# Substitutions in a minibinder against a DUF302 domain-containing protein

The target was a DUF302 domain-containing protein from Pseudomonadota. Its site comprised a largely hydrophobic N-terminal strand and a helical surface bearing alanines and charged residues, mostly basic.

Target sequence: MLKVLITALVFVTLGANARADDLIAVKSTRPVKETLDRLQKLVTDDGFFIVGRVPHSEAAKDAGLTLRPTELMIFGKPQSGTPIMVCNQRAGIDLPLHALAWQDEVGQVWLGMVDPKALKERYALGPNCDGAIATMKAAVRKLLDGATTP

Starting minibinder, 91 residues: DNNGKTLEIELVFRIHIYDDNDELIRYLQTEIIIDEGKVYLFFNGEQVNPEELIKEAKKYLDKDDLKELLSMMKEAFELAQYIIKEFEAQN

Predicted structure:
């Protein structure tokens, strides 16, 4: 017998100079590596190609330096990024998508991705690209929420 | 102060499906994005129209749960329209 829980959330954003917080970040109850392992499964199930993982804190440790747990994952698919780059090819320097998992100074693990709306401002994308940005925004929200669900 | 600012609203509907042991067996998400007067609807990150949303959601939800989801989406959309109306009255 299945139990279904439906939760509604409203996010309101005032956009013009939101430069201080380009990341959409969600709390995770799991370690950094496990958080990205879960995200990796979700993106793979959704047909994304994994470009790679960048284990920043492990690389730091290998170099004799200390960094709280921090890891980046790079992934994408042409269907998501190409519409943006058609509007401005230079946006390709910020694509494919990046997700960062990190543990902050009080021990809380976060998973964050750049808000796709920031690409619109940075590359002066016209209104004809708004649909592609909205689509990427929805994918970002789904992935962040799905990877950090309890 | 909202002078010169644009308003974006995301309405996110997280759907957690659990078995009898309270273990999560499926996560689904619908979303409405309202941005600069444009409205976009998504099921699991893919843009859909209302008919497509219902078709896809029926694969996972029974009639009562689907009715609840649609009711929540309608109420949230009405709230979003109110927020937009109040924001536009200031600009």
């Amino acid at each position: 017998m299945l139990k279904v829980l439906i939760t509604a959330l409203v996010f309101v954003t005032l956009g013009a100079n939101a430069r201080a917080d380009d990341l959409i970040a969600v709390k995770s109850t799991r370690p950094v590596k496990e958080t990205l392992d879960r995200l990796q499964k979700l993106v793979t199930d959704d047909g994304f190609f994994i470009v790679g993982r960048v284990p920043h804190s492990e690389a730091a440790k290998d170099a004799g330096l200390t960094l709280r747990p921090t890891e980046l994952m790079i992934f994408g698919k042409p269907q998501s990024g190409t519409p943006i780059m058609v509007c401005n090819q230079r946006a390709g320097i910020d694509l494919p998508l990046h997700a960062l998992a990190w543990q902050d100074e009080v021990g809380q693990v976060w998973l964050g991705m750049v808000d796709p709306k920031a690409l619109k401002e940075r590359y002066a994308l016209g209104p004809n690209c708004d649909g592609a940005i909205a689509t990427m925004k929805a994918a970002v929200r789904k992935l962040l929420d799905g990877a950090t669900t309890p | 102060d909202n002078n010169g600012k644009t308003l974006e609203i995301e309405l996110v509907f997280r759907i957690h499906i659990y078995d009898d042991n309270d273990e999560l067996i499926r996560y689904l998400q619908t979303e409405i994005i309202i941005d600069e007067g444009k409205v976009y609807l998504f099921f699991n990150g893919e843009q859909v129209n209302p008919e497509e949303l219902i078709k896809e959601a029926k694969k996972y939800l029974d009639k009562d749960d689907l009715k609840e989801l649609l009711s929540m989406m309608k109420e949230a959309f009405e709230l979003a329209q109110y927020i937009i109306k109040e924001f536009e009255a200031q600009n």

All structures and binding effects described here were predicted by computation, not measured in a laboratory. Each candidate was made from the baseline, the best design at that point, and compared with it.

1. The first candidate combined E8A and K38Y. Binder E8, in strand 1, had a backbone hydrogen bond with target T13 and a salt bridge with K137, and lay near the like-charged D115. Binder K38, in strand 3, bonded to the target's P127 backbone and paired with D130. The predicted interaction lost much of its strength against the baseline. No reliable pose emerged; removing two salt bridges was a plausible cause, but neither substitution was isolated.

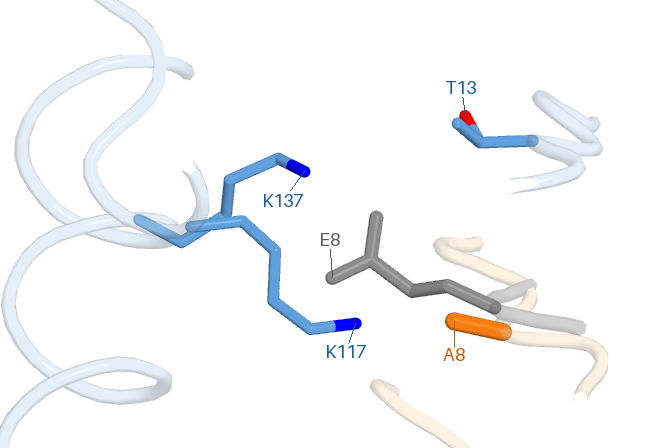
E8A overlaid on the baseline pose near target T13, K117 and K137, with the old side chain gray, the new one orange and target residues blue. Throughout, dashed lines are the polar contacts of just the one model drawn; only those that persist from model to model count as bonds in the text.

2. D35E lengthened a strand 2 side chain that formed a salt bridge with target K117. It appeared to impair predicted binding. The complex could not be modelled with confidence. Since the charge was unchanged, side-chain length may have mattered.

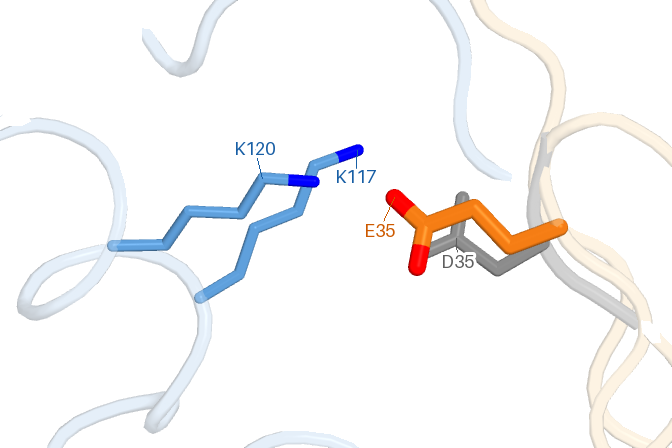
D35E beside target K117 and K120.

3. R14K and Y27F came together. Binder R14, in strand 1, bonded to the target's T7 backbone, lay against L9 and paired with D145, while binder Y27, in strand 2, touched target G146. Set against the baseline, this variant was a weaker predicted binder. Its pose was uncertain, and one possibility was that lysine engaged target D145 less well than arginine.

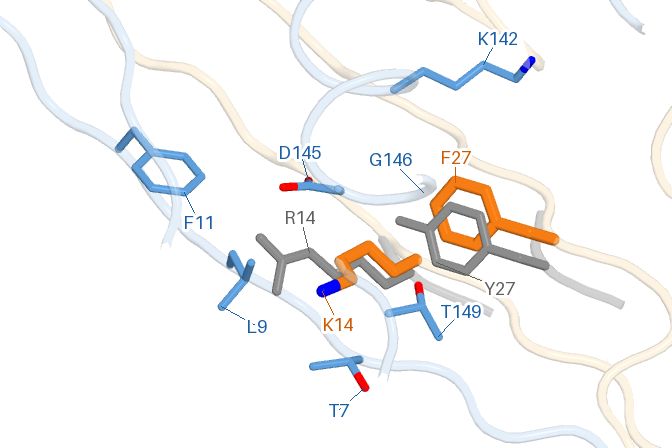
R14K and Y27F near target T7, L9, D145 and G146.

4. E8K reversed the charge facing target K137, and E36G removed a loop glutamate that paired with target K120 near D130. The computed interaction lost strength against the baseline. No dependable pose was found, but both substitutions took acidic partners from target lysines, which could explain the decline.

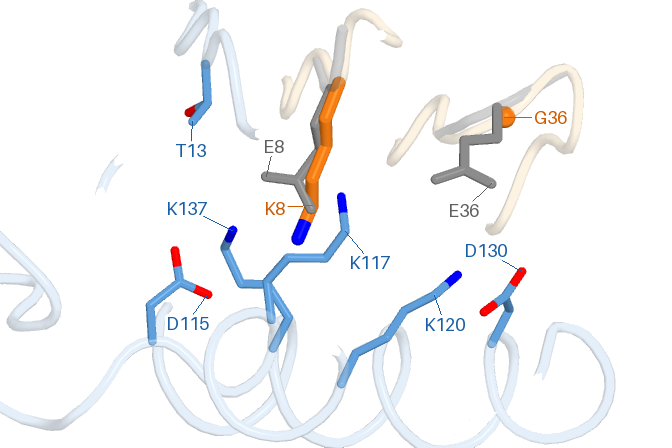
E8K and E36G overlaid on the baseline pose near target D115, K120, D130 and K137.

5. N44E and G45A altered the loop after strand 3, where N44 rested against target K142 and G45 only grazed target T135 and K142. The pair appeared to improve predicted binding greatly and was carried forward. E44 added a salt bridge with target K142, and A45 settled against target A138 and A139. Charge pairing, a methyl group covering small nonpolar residues, or both could have supplied the gain.

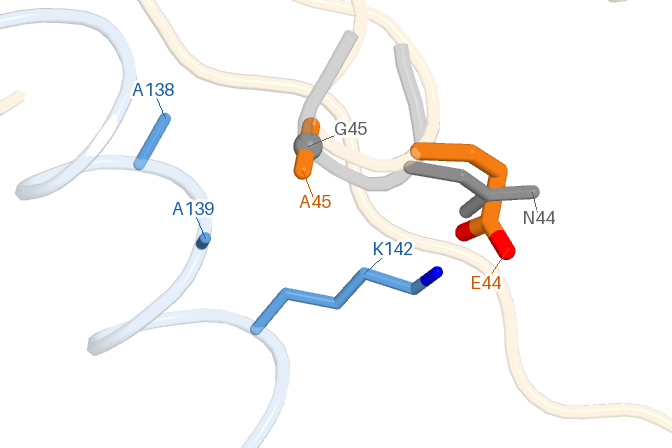
N44E and G45A beside target A138, A139 and K142.

6. F42V shrank a strand 3 residue that covered target A134, T135 and A138. Compared with the new baseline, the variant was a far weaker predicted binder. Valine still reached target T135 and A138 but not A134, and several contacts shifted elsewhere. These small target residues probably needed a broad side chain to cover them.

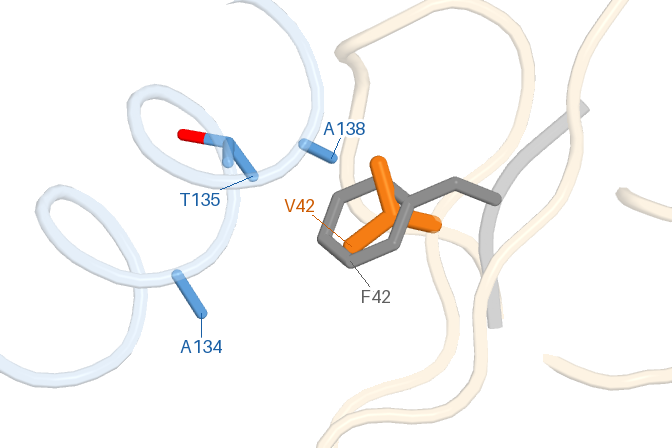
F42V facing target A134, T135 and A138.

7. H16L replaced a strand 1 histidine that hydrogen-bonded to the target's L5 backbone and to T149. The modelled interaction kept about the strength of the baseline, which was retained. Leucine preserved only the backbone bond, suggesting that the link to target T149 contributed little.

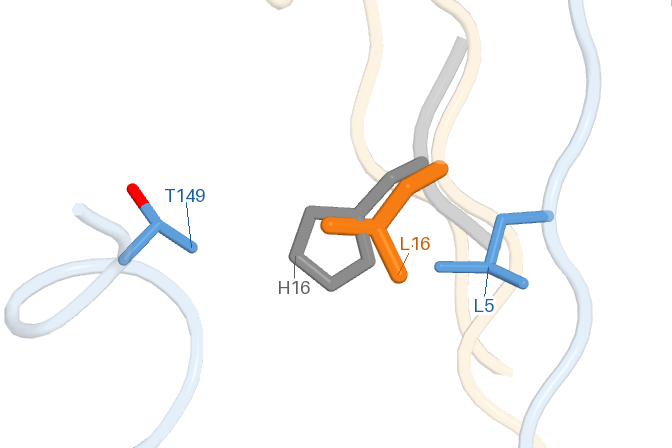
H16L near target L5 and T149.

8. E10W replaced a strand 1 glutamate that bonded to the target's F11 backbone, touched F11 and K137, and formed salt bridges with K137 and R141. It appeared to impair predicted binding severely. The binder could not be placed reliably; lost charge pairing and the bulk of tryptophan were both possible causes.

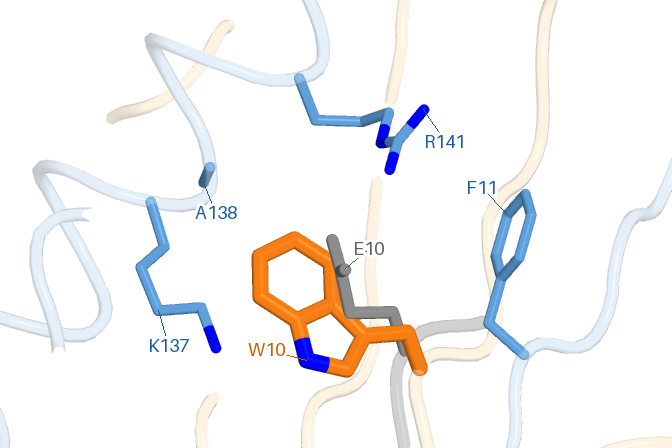
E10W among target F11, K137, A138 and R141.

9. E10M changed the same glutamate, while Y40F removed the hydroxyl from a strand 3 residue lying on target G131 and A134. This variant was expected to be a far weaker binder than the baseline. M10 kept the backbone bond and touched target R141 but formed no salt bridge, whereas F40 kept its contacts and added target D130. Together with candidate 8, this pointed to the lost charge, although Y40F could not be excluded.

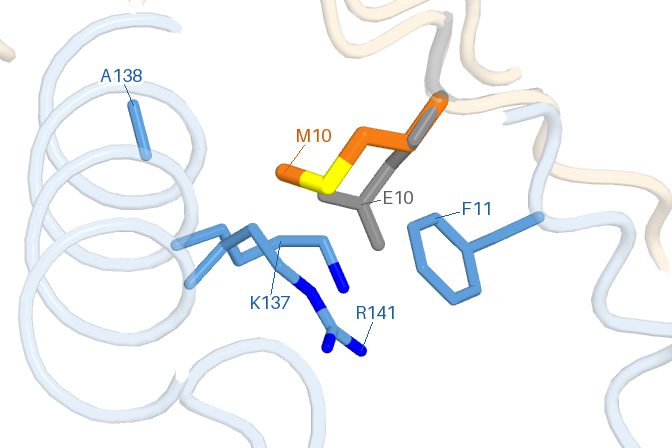
E10M among target F11, K137, A138 and R141.

10. E31W enlarged a strand 2 residue that sat against target A138 and R141. The predicted interaction lost considerable strength against the baseline. No trustworthy pose resulted. The indole may have crowded the target helix, and an acid beside its arginine was also lost.

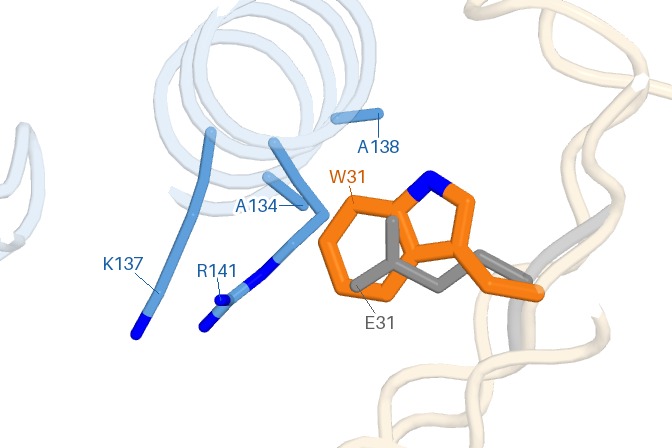
E31W facing target A134, K137, A138 and R141.

11. Q29I replaced a strand 2 glutamine in contact with target R141 and K142. It appeared to improve predicted binding and entered the baseline. Isoleucine touched the same residues, and probably suited the hydrocarbon stems of these long side chains better. The gain came although binder E10 lost its salt bridge with target K137, and binder H16 its bond to target T149.

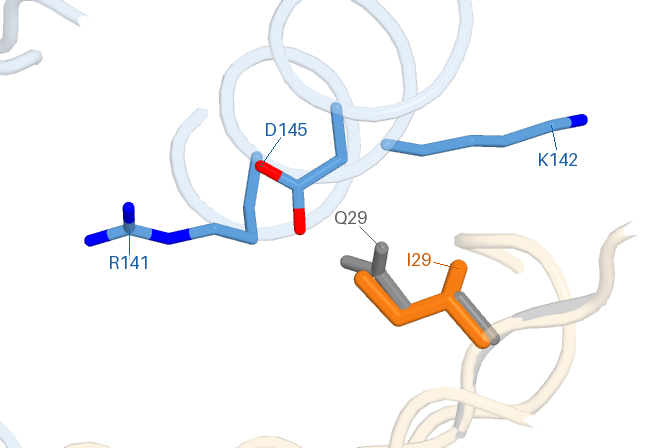
Q29I beside target R141, K142 and D145.

12. Y18D changed a strand 1 tyrosine whose backbone bonded to that of target K3. Set against the baseline, the variant was a much weaker predicted binder. Its pose was unresolved, and a backbone contact alone did not explain the result. Aspartate's low strand propensity may have loosened the pairing.

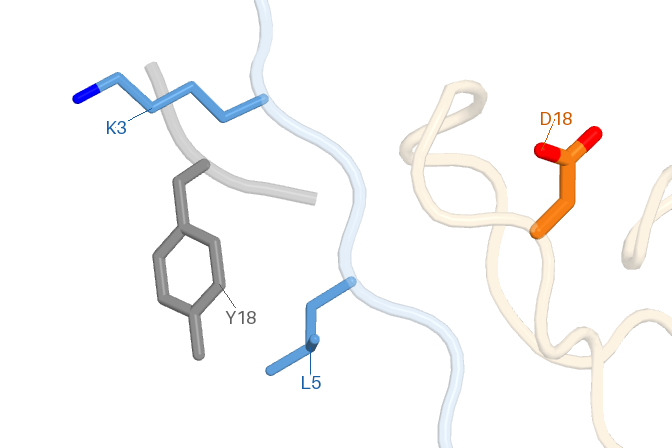
Y18D overlaid on the baseline pose near target K3 and L5.

13. L24Y changed a loop residue that scarcely reached target T149, and I29D made the residue lying on target R141 and K142 acidic. The computed interaction weakened sharply against the baseline. Neither new residue held a steady target contact, and contacts along binder strand 1 shifted. Lost nonpolar packing at position 29 was a likely contributor, since aspartate found no salt bridge in exchange, but the two effects were not separated.

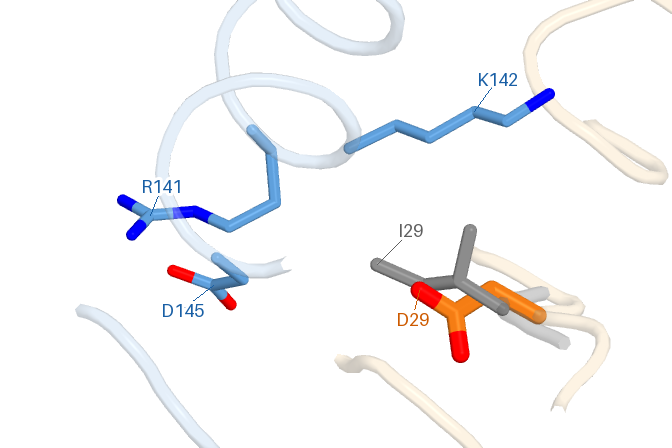
I29D near target R141, K142 and D145.

14. D65S altered a helix 2 residue touching target V4. It appeared to have essentially no effect on predicted binding and was not kept. Serine maintained the contact, which presumably did not require a charge.

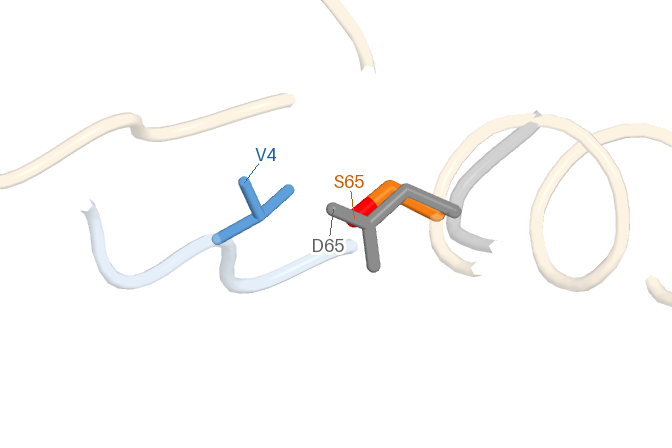
D65S beside target V4.

15. E8K again reversed the charge facing target K137, this time with E68R, at a helix 2 position touching target I6. The variant was modelled as a far weaker binder than the baseline. K8 kept its backbone bond but lost the salt bridge, while R68 retained its contact and added a bond to the target's V4 backbone. Binder E10 regained its pairing with target K137, and binder I15 and M72 lost packing on the target strand. Candidates 1, 4 and 15 together suggested a preference for acid at position 8, though none changed it alone.

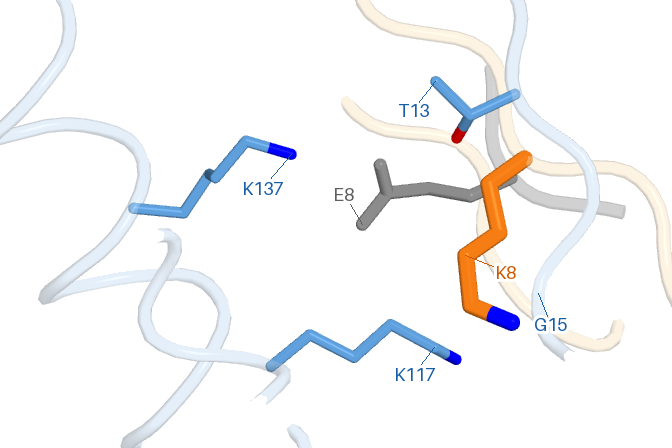
E8K near target T13, G15, K117 and K137.

16. H16Y replaced the histidine that now made only a backbone bond with target L5. The predicted interaction roughly matched the baseline in strength, and the substitution was not adopted. Tyrosine kept the bond and also leaned on target L5. As with leucine, the backbone seemed to matter more than the side chain.

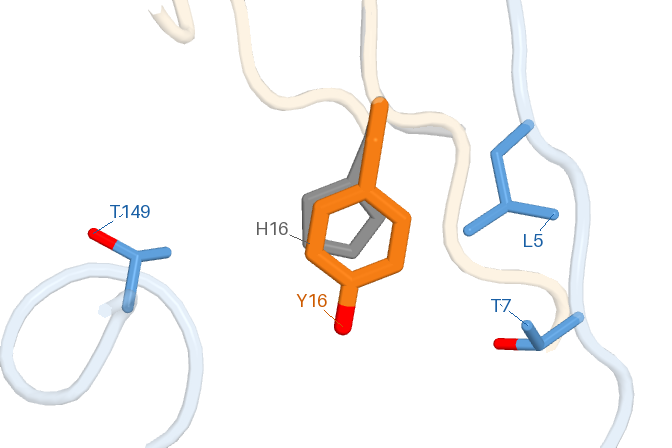
H16Y near target L5, T7 and T149.

17. Y27F and I29L were combined in strand 2. By now Y27 hydrogen-bonded to target D145 and lay against it and G146, while I29 touched target R141 and K142. The pair appeared to improve predicted binding and was kept. F27 retained the packing without the hydrogen bond, L29 contacted target R141 and D145, and binder L24 settled onto target T149. A better nonpolar fit along the helix was plausible, but neither substitution could be credited alone, and Y27F had also been present in the weaker-scoring candidate 3.

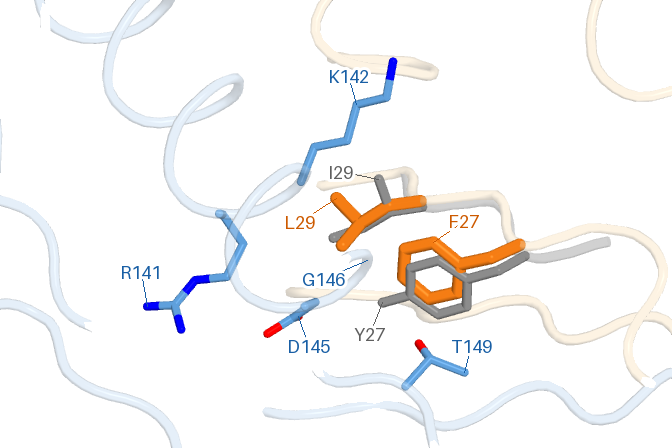
Y27F and I29L beside target R141, K142, D145, G146 and T149.

Candidate 17 was the best design overall. It carried Y27F, Q29L, N44E and G45A, and was predicted to bind far better than the starting design.

Final sequence: DNNGKTLEIELVFRIHIYDDNDELIRFLLTEIIIDEGKVYLFFEAEQVNPEELIKEAKKYLDKDDLKELLSMMKEAFELAQYIIKEFEAQN

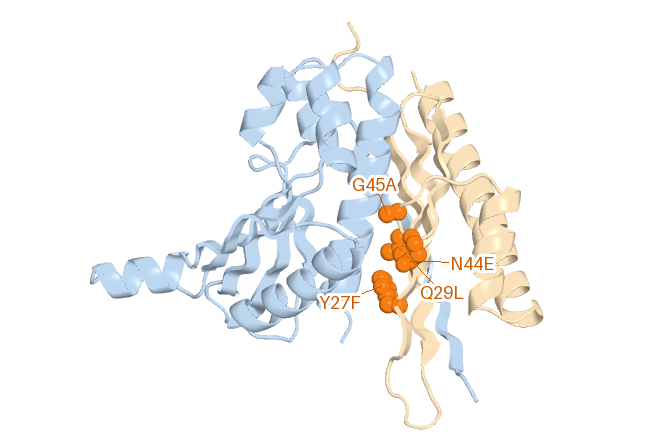
The final complex, with the target pale blue, the binder pale orange and side chains that differ from the start as orange spheres.

The predictions favored a binder whose first strand paired, backbone to backbone, with the target's N-terminal strand, while strands 2 and 3 covered the helical surface. On that surface they favored nonpolar side chains: an aromatic ring at binder position 42, isoleucine or leucine at 29 and, as parts of paired changes, phenylalanine at 27 and alanine at 45. They also favored complementary charges, with binder E8, E10, D35 and E44 facing target K137, R141, K117 and K142, respectively. Binder R14, E36 and K38 made further salt bridges, though these positions, like 8 and 44, were changed only in pairs.

Binder positions 16 and 65 tolerated the substitutions tried. The predictions argued against removing salt bridges, lengthening D35, shrinking F42, placing tryptophan at 10 or 31, or placing aspartate at 18 and probably 29.